Q: The target is a phosphate-dependent exonuclease from Pseudomonadota.

Target sequence: MRQSGRKSNQLRPISLELSPLIHAEGSCLIKIGNTHVMCSATCETTVPPFLRGQNRGWITAEYGMIPGSTSNRIKREVALGKQGGRTQEIQRLIGRVMRCVINLQKLGERQIIIDCDVINADGGTRTSAITGSYIALHLAIRLLMKKRILKVNTLISQIAAISCGIYR

Starting nanobody, numbered sequentially along the chain: QVQLQESGGGLVQAGGSLRLSCAVSGISIIGLPLYWYRQAPGKQRELVAIILAANIKAYADSAKGRFTISRDNTKNTVYLQMDNLKPEDTAVYYCNAFDSSGDYWGQGTQVTVSS

The predicted pose of the binder on its target:
Amino acid sequence: MRQSGRKSNQLRPISLELSPLIHAEGSCLIKIGNTHVMCSATCETTVPPFLRGQNRGWITAEYGMIPGSTSNRIKREVALGKQGGRTQEIQRLIGRVMRCVINLQKLGERQIIIDCDVINADGGTRTSAITGSYIALHLAIRLLMKKRILKVNTLISQIAAISCGIYR
Amino acid sequence: QVQLQESGGGLVQAGGSLRLSCAVSGISIIGLPLYWYRQAPGKQRELVAIILAANIKAYADSAKGRFTISRDNTKNTVYLQMDNLKPEDTAVYYCNAFDSSGDYWGQGTQVTVSS
Repeated sequence: MRQSGRKSNQLRPISLELSPLIHAEGSCLIKIGNTHVMCSATCETTVPPFLRGQNRGWITAEYGMIPGSTSNRIKREVALGKQGGRTQEIQRLIGRVMRCVINLQKLGERQIIIDCDVINADGGTRTSAITGSYIALHLAIRLLMKKRILKVNTLISQIAAISCGIYR
Repeated sequence: QVQLQESGGGLVQAGGSLRLSCAVSGISIIGLPLYWYRQAPGKQRELVAIILAANIKAYADSAKGRFTISRDNTKNTVYLQMDNLKPEDTAVYYCNAFDSSGDYWGQGTQVTVSS
């Protein structure tokens, strides 16, 4: 339960820093209130084995929190040797939502890896990661089209993105 | 049939302000991601600002704190308020709408900032 008493839409200022990562095809640092999430989209020419030869793309996501992102330091899951169930649930959700907003056949035999890293956690990390991932994906698609790696826009309309839960 | 038409460019002294407008016809801007890009002579076109649904806004580092993107859905128009202009802001500014239906660009409006 949220302790603030603030209305969800009215009390959480939203800002973005575009392309903070120089190597990823798309990235943003999304800030919703005190919650800060670094989101990136990286394009690879390999697809999961089950998609090889099907002229169709894929999107996967990885999600994590840096140790200082919460009031009590959290240990990195790599150091623990496994991901927690909540981390797995969130990254599967991000992957599913991103696949909902892109035409995977128009993407071709390519995979986009979404990475989300929570810098500051103050509620709404799931929502922040989803919105930031969409922005990072959007920027990556534009770069791939500029480089003529993609011939057509693969993003689904923003009205359809709302139906997929990208915006509240 | 979709057309984007920029206006509001011109010559301005450093420290001054301009407000660019982009009138969109042939498609509703409601729910549509909208962008401002610019291209200085001899440079690649670069993203300046983005506005998404729910008025989520983002800016390139060069524009933060000086530029404000906004939209008026009733006029089907997107704006870029540019304050405290610098000579390095001199460029052709382009309005862009980009979604599954297409990648639509205006013809651009020249902004020239003299020192």

All structures and binding effects here are computed, not measured.

What does F98L do in the binder's CDR3?

A: Predicted affinity rises, and this mutant becomes the reference, the design that further substitutions build on. The phenylalanine lies against target H138, R142, M145 and N153, whereas leucine keeps only N153. Lost contacts do not explain a gain, though the smaller side chain may be easier to accommodate.

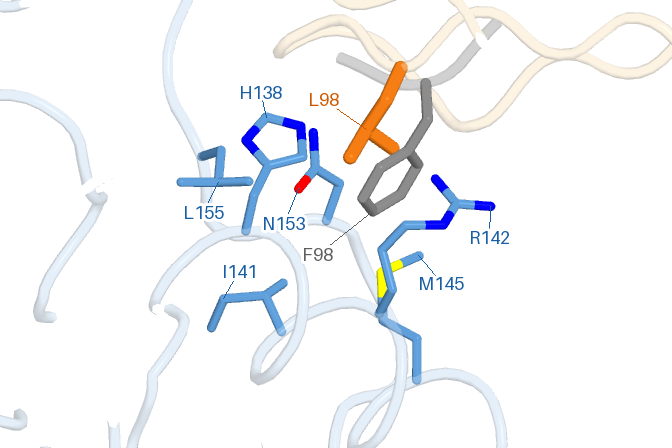
F98L with target H138, I141, R142, M145, N153 and L155, showing the old side chain in gray, the new in orange and target residues in blue. Here and below, any dashes link polar atoms that lie close in one sampled model; a bond that most other predictions lack is treated as absent in the text.

Q: What about I50T in CDR2?

A: It is predicted to bind far more weakly, so the reference stays. Binder I50 rests against target L18, and with threonine there is no reliable binding pose. A smaller, polar side chain probably suits that hydrophobic neighbor poorly.

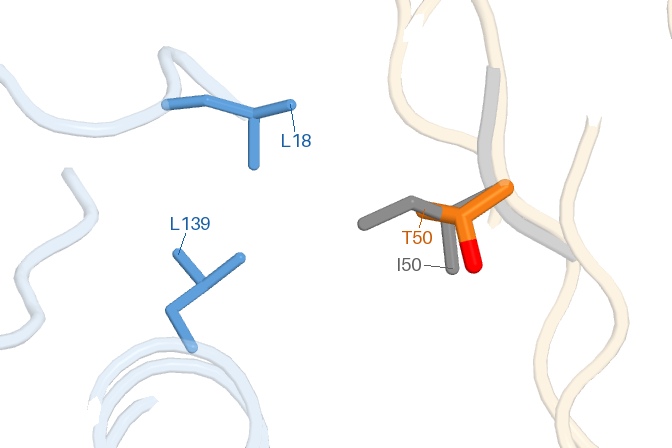
I50T laid onto the reference pose, with target L18 and L139.

Q: How does P33N in CDR1 fare with A58P and Y59D in CDR2?

A: Predicted affinity falls steeply. In the reference, binder P33 meets target H138, binder A58 sits against target strand residues L16 and L18, and binder Y59 grazes that same L18. The mutant cannot be placed with confidence. Proline or a new charge may disturb the fit along the strand, but no substitution can be blamed individually.

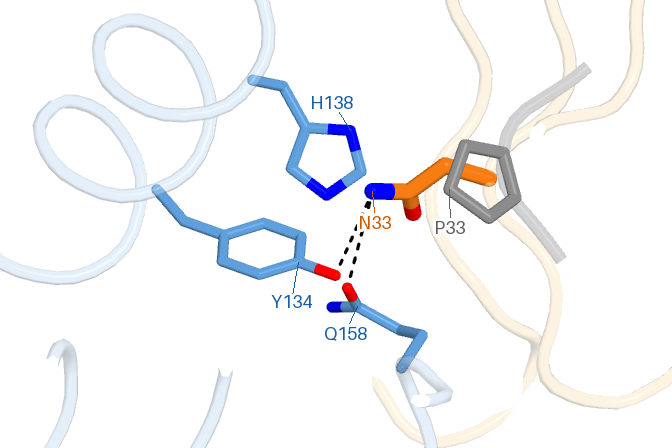
P33N with target Y134, H138 and Q158.

Q: And A58L alone?

A: The modelled interaction gets much weaker. Alanine fits against target L16 and L18, while leucine leaves the pose uncertain. Although the surroundings are hydrophobic, there seems to be little room for extra bulk.

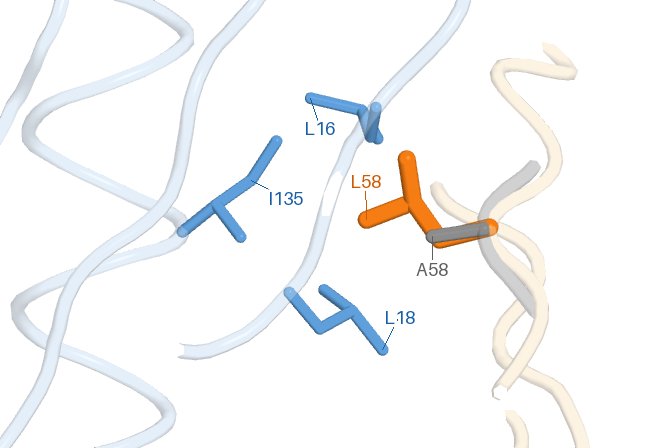
A58L laid onto the reference pose, with target L16, L18 and I135.

Q: What happens with L32R in CDR1?

A: It is computed to be unfavorable. Leucine only brushes target Q158, and arginine only brushes target S157 and Q158, while binder L98 gains contact with target R142. These contacts offer no clear reason for the decline.

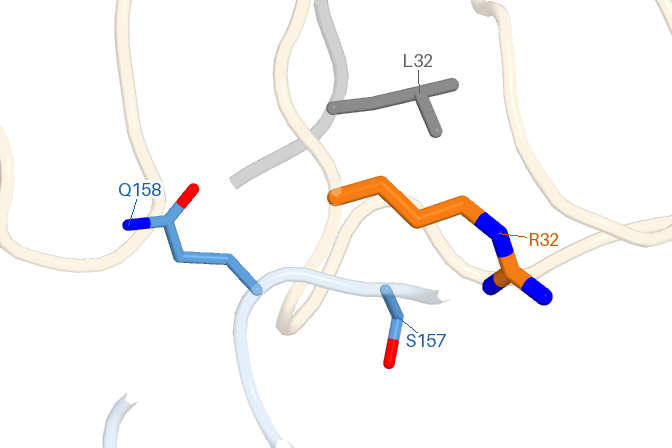
L32R with target S157 and Q158.

Q: What if I50M and A58L are combined with D99E in CDR3?

A: Predicted affinity is lower than for the reference, still the F98L mutant. Binder residue 50 trades target L18 for H138, and binder L58 reaches target I135 as well as L16 and L18. Binder D99's backbone hydrogen bond to target N153 gives way to a faint contact. Leucine can thus fit at 58 in this setting, perhaps because methionine makes room, but the individual effects are unresolved.

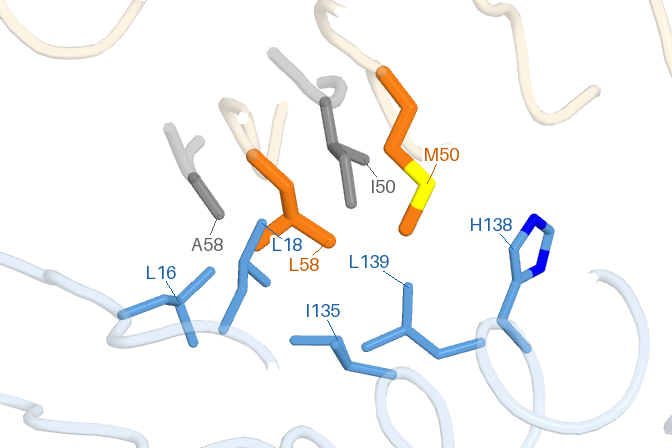
A58L and I50M with target L16, L18, I135, H138 and L139.

Q: How does A58G compare?

A: This mutant is predicted to bind more tightly and becomes the reference. Glycine gives up most of alanine's contact with target L16 and L18, but neighboring binder Y59 gains a backbone-to-backbone hydrogen bond with target L16. Removing the methyl group may let the binder's main chain settle closer to the target strand.

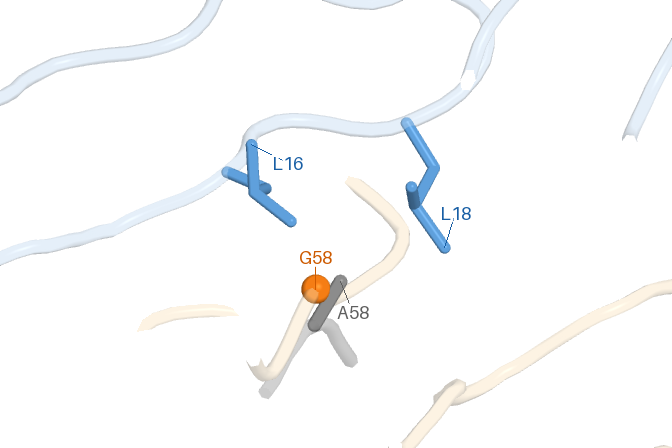
A58G with target L16 and L18.

Q: And G58Y at the same position?

A: Predicted affinity falls sharply, so glycine stays. Its light contact with target L16 and L18 is replaced by an arrangement too uncertain to interpret. Crowding is a plausible cause, as with leucine alone.

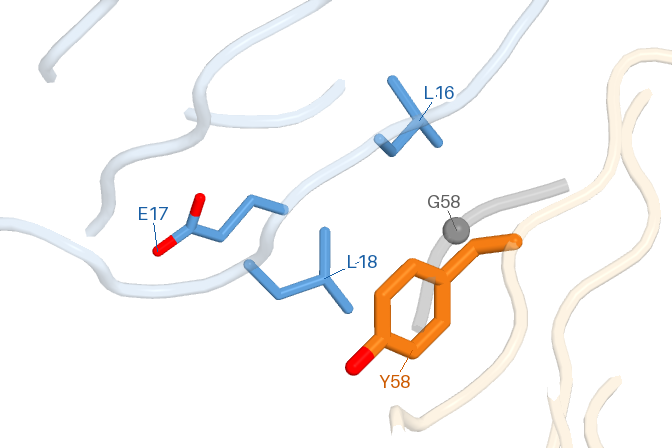
G58Y with target L16, E17 and L18.

Q: What comes of L32V together with L52V and Y59N in CDR2?

A: Predicted affinity is about the same, and the reference is kept. Binder residue 32 still just grazes target Q158. Binder L52 lies against target Y134, I135, Q158 and Y167, whereas valine keeps I135 and makes a backbone hydrogen bond to Q158. Y59N loses the main-chain hydrogen bonds to target L16 and L18. Among other shifts, binder I56 picks up target I14 and T131, so gains may offset losses.

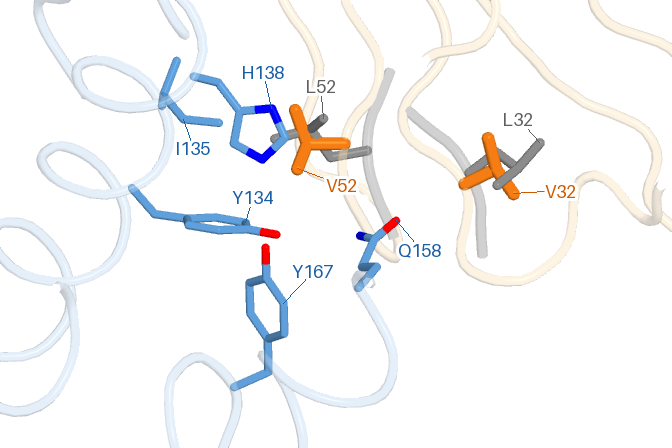
L52V and L32V with target Y134, I135, H138, Q158 and Y167.

Q: What does Y35R do in CDR1?

A: It is computed to be strongly unfavorable. The tyrosine hydrogen-bonds to target H138 and lies against both that histidine and target R142. Arginine yields no dependable pose, possibly because it removes the ring and brings a positive charge near the target's arginine.

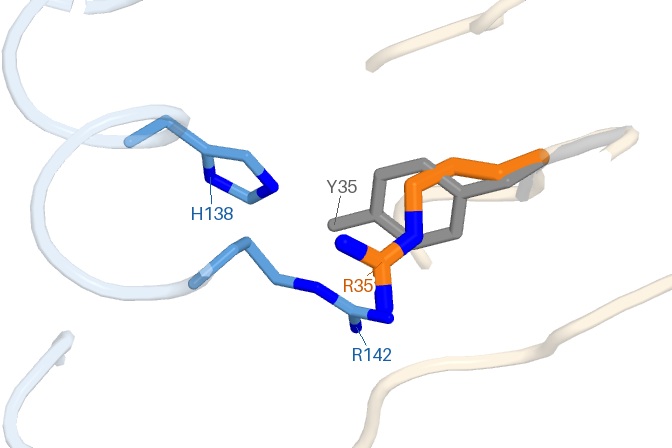
Y35R laid onto the reference pose, with target H138 and R142.

Q: How about P33G and G58A, plus D103L in CDR3?

A: The modelled interaction becomes far weaker, and the binder's placement is unclear. The mutant removes the proline ring that meets target H138 and Q158, restores the methyl beside target L16 and L18, and deletes the charge that forms a salt bridge with target R142. Any of these could contribute.

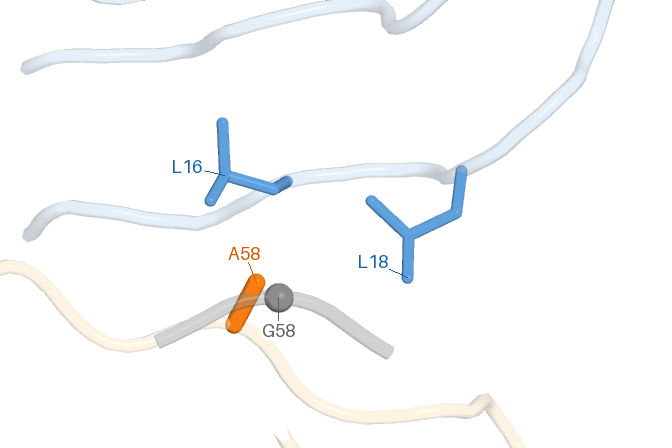
G58A with target L16 and L18.

Q: And P33G with A53G and K57A in CDR2?

A: Predicted affinity falls. Binder G33 loses target H138 and hardly reaches Q158. Binder G53 keeps the backbone hydrogen bond to target Q158 but loses alanine's packing against Q158 and Y167, and binder A54 also leaves that tyrosine. Binder residue 57 stays marginal, shifting from target S15 and L16 to I14. Thinner packing overall may account for the loss.

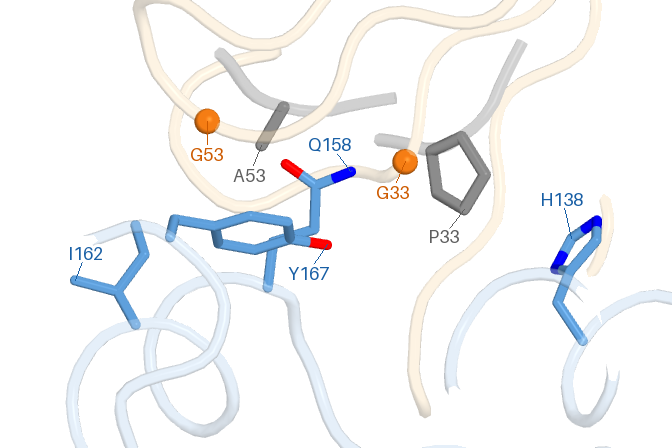
A53G and P33G with target H138, Q158, I162 and Y167.

Q: How do I50Y, L52H and A53I fare together in CDR2?

A: The mutant is predicted to bind much more weakly. In the reference, binder I50 touches target L18, binder L52 sits among target Y134, I135, Q158 and Y167, and binder A53 meets the last two of these. With all three replaced, no trustworthy pose emerges. Added bulk at 50 or 53, or a polar ring at 52, could be responsible, but their effects cannot be separated.

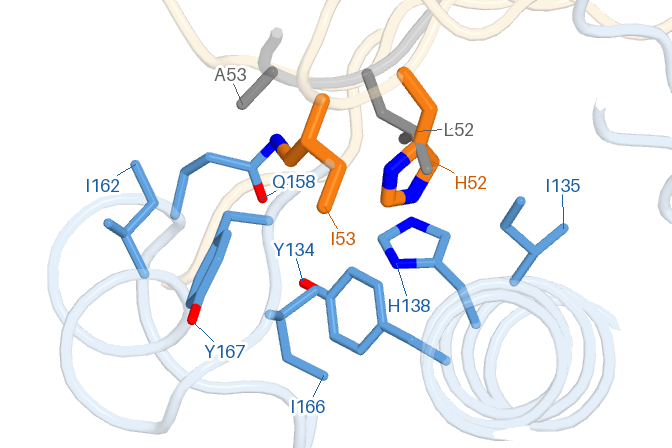
L52H and A53I with target Y134, I135, H138, Q158, I162, I166 and Y167.

Q: What is the effect of S100A in CDR3?

A: Predicted affinity is essentially unchanged, so serine stays. Serine skims target N153, and alanine skims target N153, L155 and S157. Elsewhere, binder D99 gains a backbone hydrogen bond to target N153, while binder A53 and Y59 lose theirs to target Q158 and L16. The serine hydroxyl appears dispensable.

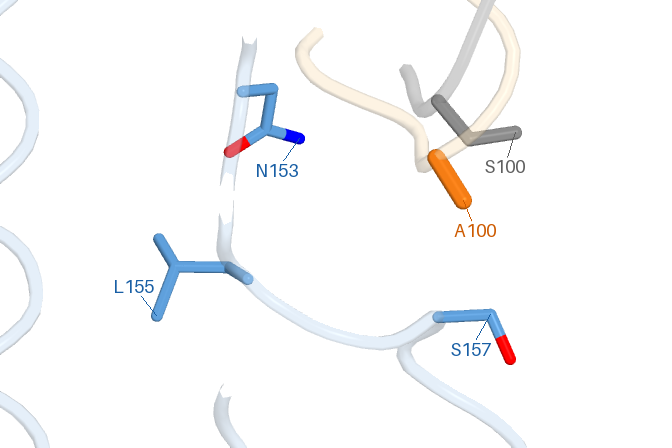
S100A with target N153, L155 and S157.

Q: What does A53G do by itself?

A: The modelled interaction holds roughly steady, and the reference keeps its alanine. That residue lies against target Q158 and Y167 and makes a backbone hydrogen bond to Q158, whereas glycine only brushes Q158. Some other contacts also lapse, but binder D99 gains a backbone hydrogen bond to target N153, which may compensate. The decline with P33G, A53G and K57A therefore probably comes from one of the other substitutions or from the combination.

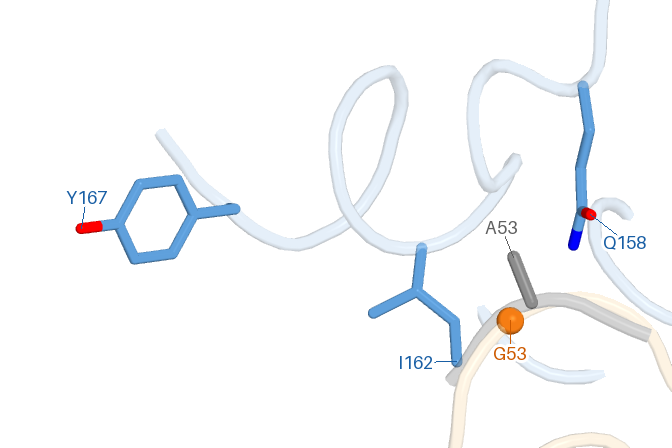
A53G with target Q158, I162 and Y167.

Q: What about L52W in CDR2?

A: Predicted affinity is far higher, and L52W joins F98L and A58G in the reference. Leucine meets target Y134, I135, Q158 and Y167. Tryptophan keeps I135 and otherwise turns to target L16 and L18 on the strand and H138 and L139 on the helix. Its broad ring probably fills a largely hydrophobic space between the two. This seems to outweigh what is lost: binder L47 and I50 leave target L18, and binder Y59 gives up its backbone hydrogen bond to target L16.

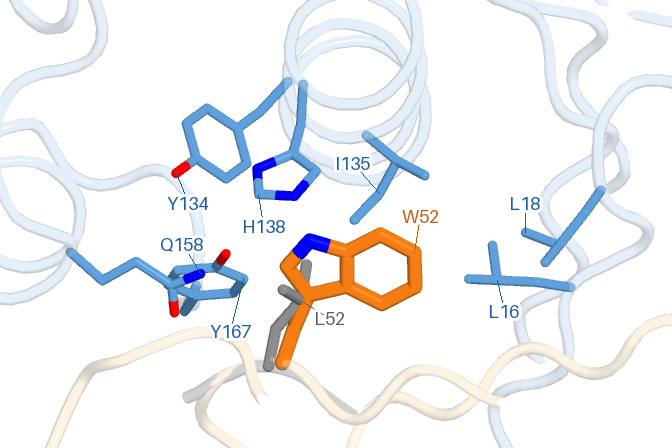
L52W with target L16, L18, Y134, I135, H138, Q158 and Y167.

Q: And G31W and P33T in CDR1, with I56W in CDR2?

A: The combination is computed to be favorable, and all three substitutions enter the reference. Binder G31 scarcely reaches target Q158 and I159, whereas tryptophan rests against both and adds I162. Binder T33 keeps proline's contact with target H138 but not with Q158. At binder position 56, isoleucine meets target I14, L16 and Y167, and tryptophan exchanges L16 for T131, Y134 and I135. Binder W52 also gains a hydrogen bond to target H138 while losing target L18. The new rings plausibly bury more nonpolar surface, but no single substitution can be given the credit.

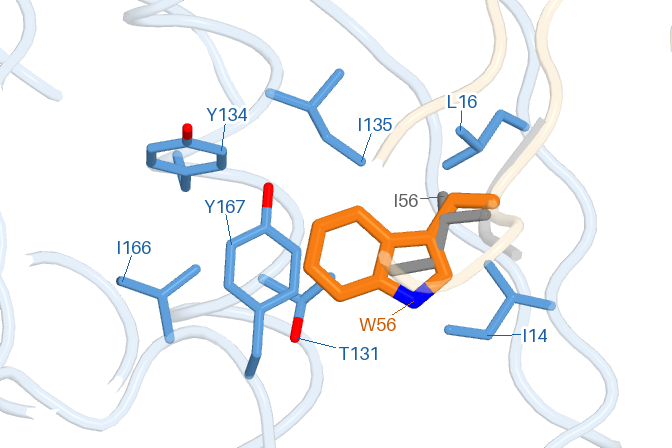
I56W with target I14, L16, T131, Y134, I135, I166 and Y167.

Q: Which design comes out best overall?

A: The current reference, which carries G31W, P33T, L52W, I56W, A58G and F98L. It is predicted to bind far more tightly than the starting nanobody, and its interface is modelled with confidence.

Final sequence: QVQLQESGGGLVQAGGSLRLSCAVSGISIIWLTLYWYRQAPGKQRELVAIIWAANWKGYADSAKGRFTISRDNTKNTVYLQMDNLKPEDTAVYYCNALDSSGDYWGQGTQVTVSS

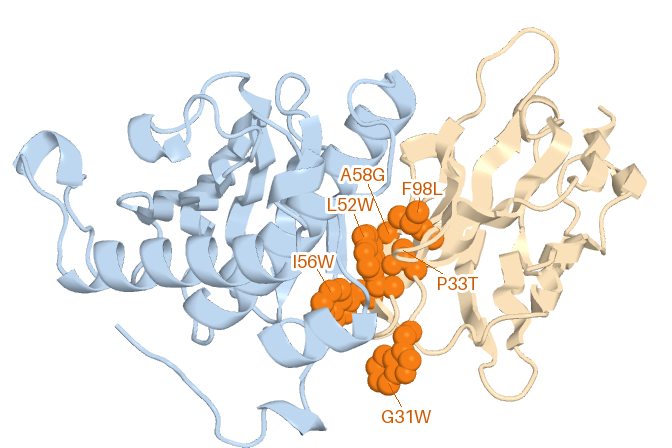
The whole final complex, with the target in pale blue, the binder in pale orange and the side chains that differ from the start as orange spheres.

Q: What does this target want from a binder?

A: The predictions favor large aromatic side chains where there is room for them. The clearest case is tryptophan at binder position 52, against target L16, I135 and H138. Tryptophan at 56 covers target I14, T131, Y134, I135 and Y167, and tryptophan at 31 covers target Q158, I159 and I162, though these two are supported only as a group with P33T.

The favored design also keeps a polar cluster around target R142: hydrogen bonds from binder Y37 and N96, a salt bridge from binder D103, and the ring of binder Y35, which also hydrogen-bonds to target H138. Nearby, at target N153, leucine is preferred to phenylalanine at binder position 98. Beside the target strand, glycine does best at binder position 58.

The predictions argue against bulk at 58, against arginine at 32 or 35, and against exchanging the hydrophobic isoleucine at 50 for threonine. Trimming binder A53 to glycine or S100 to alanine makes little computed difference.